Mutating an antibody against an F420-dependent oxidoreductase

The target was a PPOX class F420-dependent oxidoreductase from Micrococcales.

Target sequence: MRHELAEKADHEYVSLTTYRRTGEPVATPVWMVRDGDRLLVTTGGASGKVKRLRHTPRVSLAGCDARGRVAPDEVPATAHAVVDASPETRERLDAALKAKYGMKYRLLRLGRRKDAASVALVITDPEH

Starting antibody Fv, numbered sequentially along each chain: VH: QVQLVQSGAEVKKPGASVKVSCKASGYDILAMPMHWVRQAPGQGLEWMGYIDPDSGTAEYNQKFKDRVTMTRDTSTSTVYMELSSLRSEDTAVYYCARPDLTESGLAYWGQGTLVTVSS VL: DVVMTQSPLSLPVTLGQPASISCRSSQSLLDDDGDTLLHWFQQRPGQSPRRLIYKVSNRASGVPDRFSGSGSGTDFTLKISRVEAEDVGVYYCSQSVQLPKTFGGGTKVEIK

Computed backbone of the complex, before any changes:
């Protein structure tokens, strides 16, 4: 995995941009963790991100604040994202989120009671 | 300091082809799609399509899909639009444009390339 | 295709006075994320288009606050609260809810 992509997991929040079929960007702040040679994100299985990734797996990542605001000097990274619903990836993602975000992640899970509705986004270098 | 710099004006005869270039700087061209929009003299704006520079795939306006081809060269950060079987009504200024990272709409535009088709 | 209809086609305005431009779409511009994908562009004489407003009411960076957008459903309005000499040009509405992306026919603003 390229250094400029791997370093995005060092941020507390990352602005994840997915694209509409029209080519329009949609940016949302996410939590992101590193898992070896890939990055992982938790999201809802019926989310707009998942719908858009079905036709456009290219994504852009930029470190941001909790409101999704990106600093002027932040350099975005381009990546490829795949939806992964497997229990194995969910278990790895859950463990990594607990390790990185601690109590914040535990509080998020209390507000989220439908585990079957969550999927992982597996983020790797661009397929180019 | 995103910049989109297009190739110069062209004069073509009917039936010929034209290939307009758009060189991008100030960002990674793989990050954003590149759109093409044209404007006939004294007329409004017409969307032609976009290319995803990462995959090289494109979405074309059906009006042009048999005559337009969009390509890119990632090593030179350049996107191309080629329009074939030119007609006099293809006389227009051709713009490349891209969206912003997090906002909607075409935020950055090239300077435009005049293509004149005359017999 | 989504048809975008602007009125008026020509809008002479006295300096310092307000201007209002109407845009109507042939169908809703609401996407499945709850955003309304209606945008406004300004084209000054001899220049490339410039994004003014995105998603109905959001001013693009560097756009003066005398520009505002409003509307919902299929009816949208661009307002200039006090027209300045530099506002001369053609204004276009545009939709990006579906392909092909389409533009209105334009409204020419000029100082009378």

All structures and binding effects here are computed estimates, untested by experiment.

The first candidate, light-chain Gln98Glu, scored about level with the starting design in predicted binding. Both side chains in this CDR-L3 position only grazed target Thr22, so the added charge had no evident partner. The starting design remained the baseline.

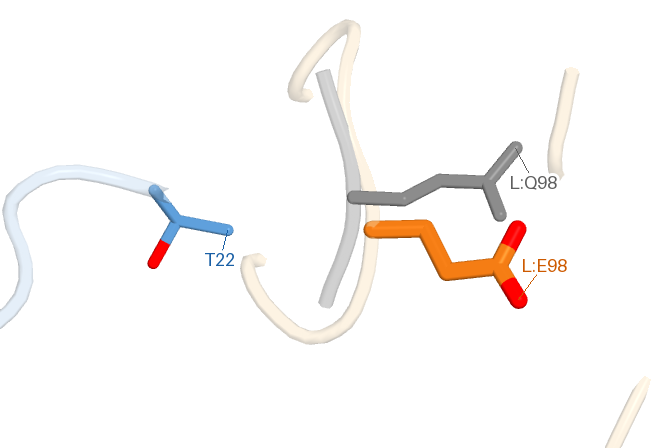
Light-chain Gln98Glu near target Thr22, with the old side chain gray, the new one orange and the target blue. These views use one predicted model apiece and draw its polar contacts as dashes; the discussion ignores those that don't recur across predictions.

Heavy-chain Tyr50Thr was expected to weaken binding greatly. This CDR-H2 tyrosine had hydrogen-bonded to the backbone of target Arg21 and lain against Arg21, Thr22 and Gly23. The candidate had no reliable pose, but threonine is probably too short to do either job.

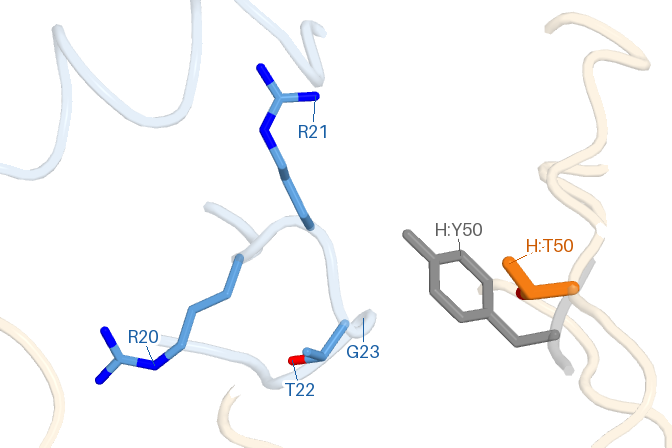
Heavy-chain Tyr50Thr beside target Arg20 through Gly23.

The predicted effect of heavy-chain Gly105Lys on target engagement was a steep drop. The CDR-H3 glycine had made a backbone hydrogen bond to target Glu24. Lysine might seem a natural partner for that acid, yet the complex could not be modeled confidently, perhaps because such a close approach leaves no room for a side chain.

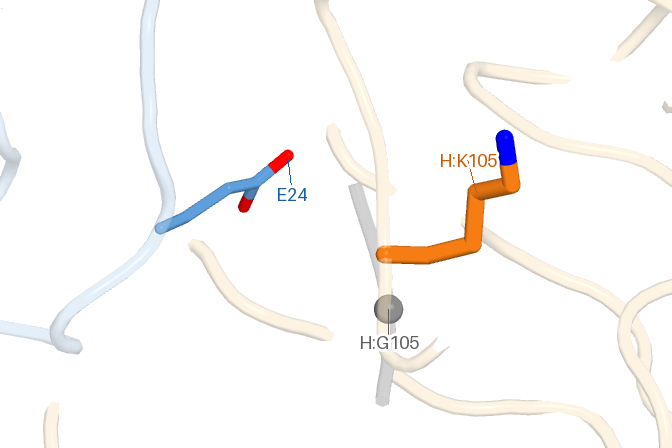
Heavy-chain Gly105Lys beside target Glu24.

Scoring placed heavy-chain Leu30Thr with light-chain Asp31Glu and Asp33Asn far below the baseline. Heavy-chain Leu30 had rested on target Thr78 and His128. In CDR-L1, Asp31 had formed a salt bridge with target Arg20, and Asp33 with Arg20 and Arg52. Lengthening one acid and neutralizing the other may have upset this pairing, but the pose was uncertain and no mutation could be singled out.

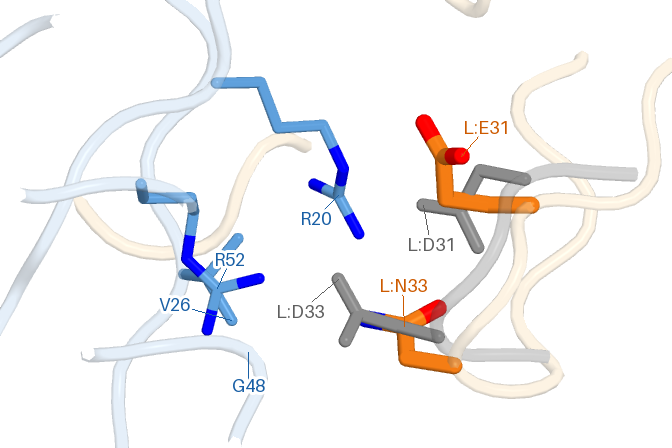
Light-chain Asp31Glu and Asp33Asn, overlaid on the earlier pose near target Arg20 and Arg52.

Heavy-chain Leu30Ile with light-chain Asp35Asn and Ser96Leu was expected to bind much more weakly, and gave no dependable pose. Besides reshaping heavy-chain position 30, it removed the charge that light-chain Asp35 had paired with target Arg20. It also put a bulky hydrophobe where light-chain Ser96 had touched target Glu24 and hydrogen-bonded through its backbone to Thr22. Their separate costs were unknown.

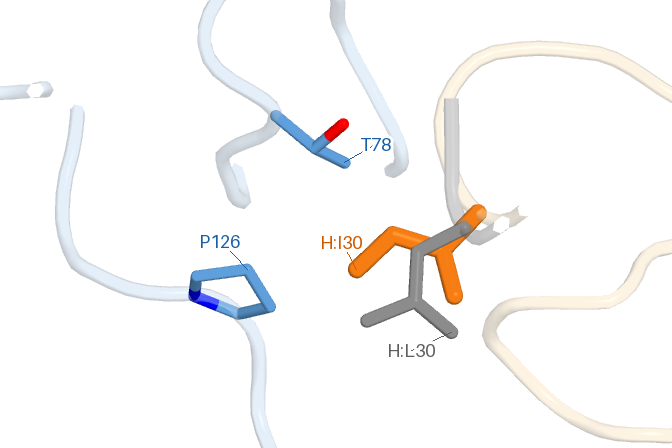
Heavy-chain Leu30Ile near target Thr78 and Pro126.

Predicted engagement fell sharply with light-chain Asp32Ala, Asp33Phe and Leu37Tyr. Asp32 had only brushed target Lys51, but Asp33 had paired with target Arg20 and Arg52, and Leu37 had leaned on Arg20. No trustworthy placement emerged. Removing acids and adding rings plausibly suited this basic patch poorly.

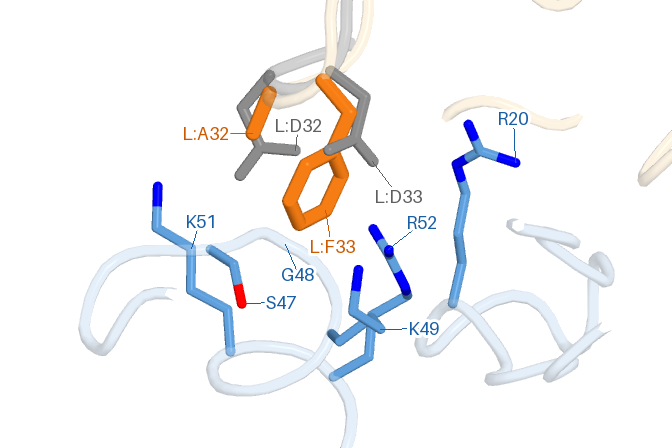
Light-chain Asp32Ala and Asp33Phe, overlaid on the earlier pose near target Arg20, Lys51 and Arg52.

Heavy-chain Asp54Asn scored below the baseline in predicted binding. The CDR-H2 aspartate had sat against target Arg58. Asparagine keeps the shape but loses the charge, so electrostatic attraction may have mattered, although the candidate's pose was too uncertain to confirm it.

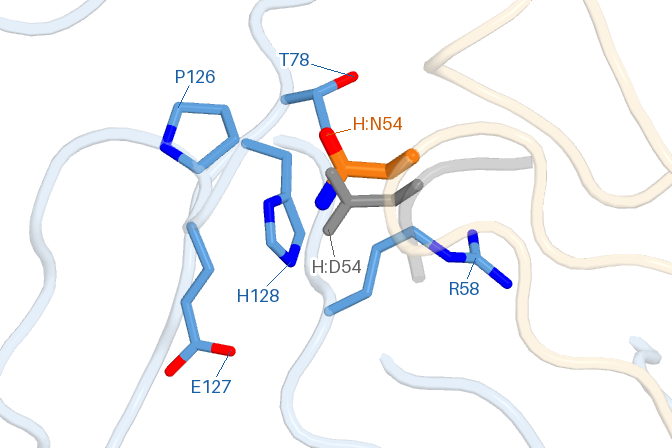
Heavy-chain Asp54Asn near target Arg58 and His128.

Heavy-chain Leu101Val and Thr102Asn with light-chain Leu37Glu were expected to improve binding. In CDR-H3, Val101 gave up leucine's contact with target Pro76 and lightly touched Thr17, Pro25 and Ala27. Asn102 kept threonine's contact with target Ala27 and added a hydrogen bond to its backbone. Light-chain Glu37 turned a packing contact with target Arg20 into a salt bridge, though it also lay near the like-charged Glu24. The new polar interactions may have outweighed losses elsewhere, including heavy-chain Ala31's hydrogen bond to target Ser60. The credit belonged to the trio, which became the baseline.

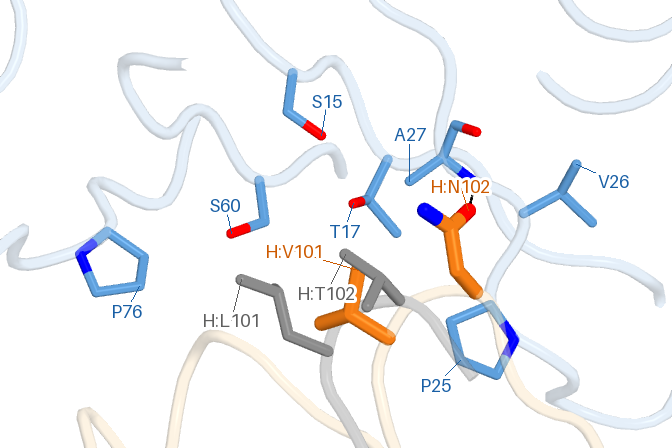
Heavy-chain Leu101Val and Thr102Asn near target Thr17, Pro25, Ala27 and Pro76.

Heavy-chain Ser104Pro with light-chain Ser96Asn and Leu99Tyr greatly reduced predicted engagement. Heavy-chain Ser104 had skimmed target Arg20 and Glu24. Light-chain Ser96 had hydrogen-bonded to target Thr22 and Glu24, while Leu99 rested on Thr22. The model could not settle on a pose; a stiffer CDR-H3 or larger CDR-L3 side chains could each have spoiled the fit.

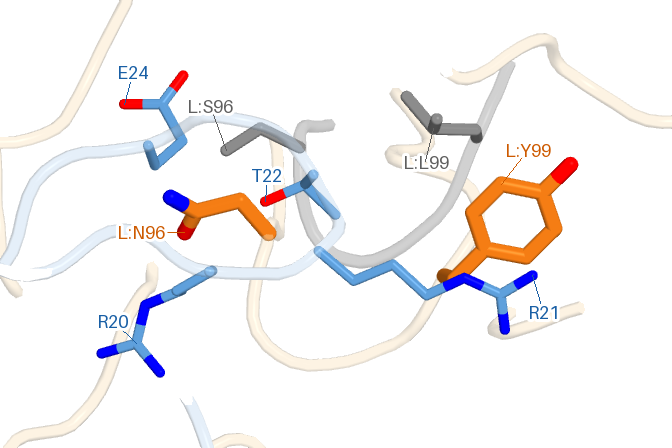
Light-chain Ser96Asn and Leu99Tyr beside target Thr22 and Glu24.

Scoring put heavy-chain Pro33Ala far beneath the baseline. The CDR-H1 proline had nestled against target Tyr19 and Gly23. Alanine offers less surface and less backbone restraint, either of which might explain why no convincing complex was found.

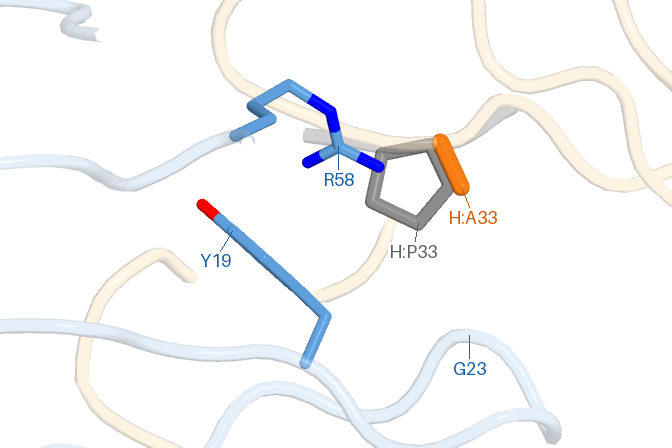
Heavy-chain Pro33Ala near target Tyr19, Gly23 and Arg58.

Heavy-chain Pro99Thr was expected to strengthen binding. The CDR-H3 proline had packed against target Pro25, whereas threonine barely reached Gly23 and Glu24, so its own contacts did not explain the gain. Elsewhere in the heavy chain, Glu59 gained a salt bridge with target Arg21, Val101 replaced Ala31 in making a backbone hydrogen bond to target Tyr19, and Pro33 shifted onto target Arg58. A more flexible loop may have let the interface resettle. This candidate became the baseline.

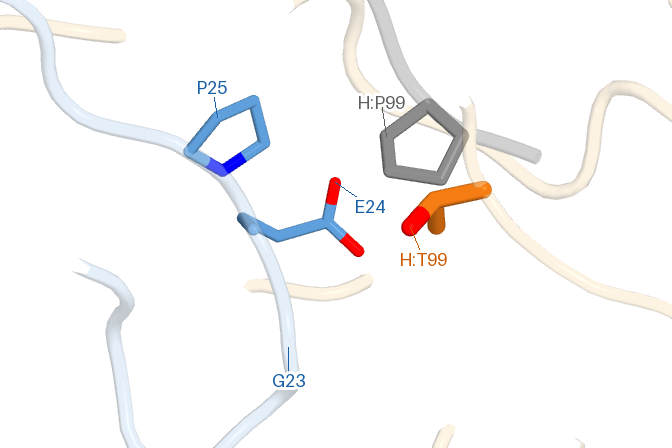
Heavy-chain Pro99Thr beside target Gly23, Glu24 and Pro25.

With light-chain Lys101Arg, predicted engagement declined. Arginine retained this CDR-L3 lysine's packing and hydrogen bond with target Thr22 and its salt bridge with Glu24, and added packing against Glu24. The heavy chain gained some packing too, but lost the contacts of Met32 and Val101 with target Tyr19 and of Glu59 with target Arg21. The larger charged group may have nudged the antibody out of position.

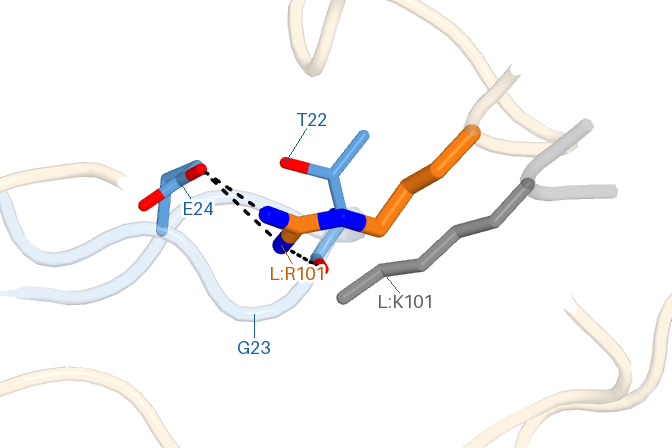
Light-chain Lys101Arg beside target Thr22, Gly23 and Glu24.

Heavy-chain Leu30Ile, this time alone, scored above the baseline in predicted binding and was carried forward. This CDR-H1 position moved from target His128 to Pro126, whose nonpolar ring may suit isoleucine well. That suggested the light-chain mutations had caused the earlier triple's decline, although the background had since changed.

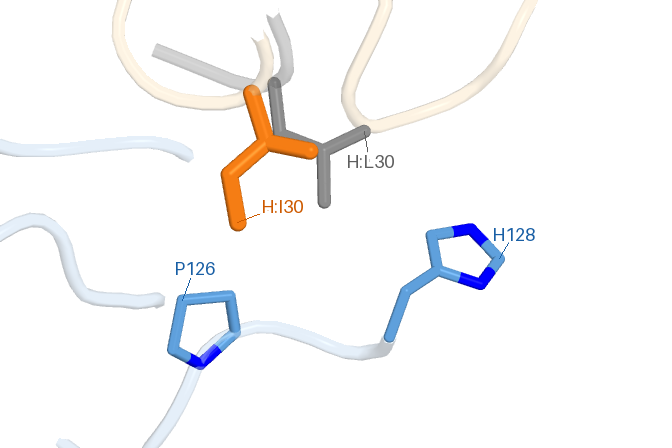
Heavy-chain Leu30Ile near target Pro126 and His128.

Light-chain Lys101Arg, retried on this baseline, was expected to weaken binding substantially. Arginine kept the hydrogen bond to target Thr22 and the salt bridge with Glu24, but no longer packed on Thr22. Light-chain Leu99 gained contact with target Arg21, while heavy-chain Asp54 lost its backbone hydrogen bond to target His128. These modest shifts did not fully explain so large a drop.

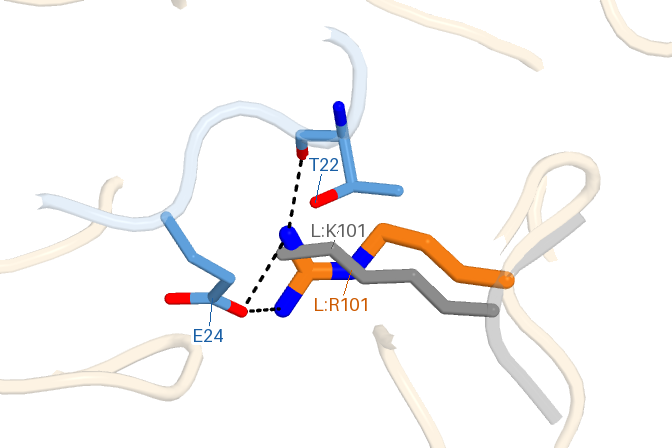
Light-chain Lys101Arg beside target Thr22 and Glu24.

The best design carried heavy-chain Leu30Ile, Pro99Thr, Leu101Val and Thr102Asn plus light-chain Leu37Glu. Its predicted binding was far better than the start's, with moderate confidence in the interface.

Final sequence: VH: QVQLVQSGAEVKKPGASVKVSCKASGYDIIAMPMHWVRQAPGQGLEWMGYIDPDSGTAEYNQKFKDRVTMTRDTSTSTVYMELSSLRSEDTAVYYCARTDVNESGLAYWGQGTLVTVSS VL: DVVMTQSPLSLPVTLGQPASISCRSSQSLLDDDGDTELHWFQQRPGQSPRRLIYKVSNRASGVPDRFSGSGSGTDFTLKISRVEAEDVGVYYCSQSVQLPKTFGGGTKVEIK

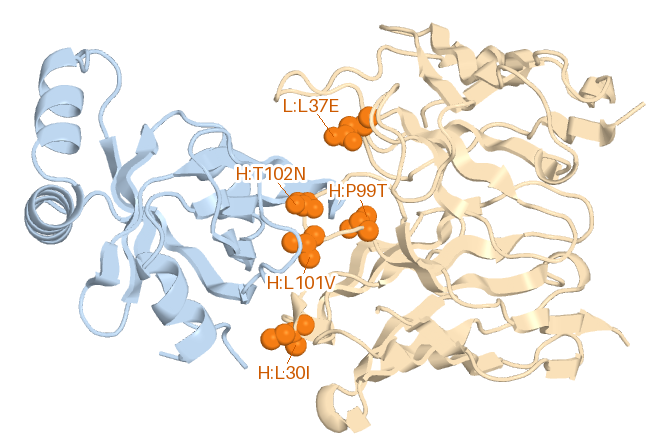
The final complex, with the target pale blue, the antibody pale orange and the mutated side chains as orange spheres.

Overall, the predictions favored a close fit around target Tyr19 through Glu24. That meant keeping heavy-chain Tyr50 for its reach to the target's Arg21 backbone, heavy-chain Gly105 for its close approach to Glu24, and light-chain Ser96, Leu99 and Lys101 around Thr22 and Glu24. They favored acids facing the target's arginines: light-chain Asp31 and Asp33 at Arg20 and Arg52, and heavy-chain Asp52 and Asp54 around Arg58 and His128. Light-chain Glu37 was less certain, since its salt bridge was absent from the final model.

In the heavy chain, they preferred isoleucine at 30 against target Pro126, proline at 33 and threonine at 99, with Met32 and Val101 engaging target Tyr19. They argued against shrinking heavy-chain Tyr50 or Pro33, neutralizing heavy-chain Asp54, putting a long side chain at heavy-chain 105, or swapping light-chain Lys101 for arginine. Removing CDR-L1 acids and enlarging light-chain Ser96 also looked risky, though both were tested only in combinations.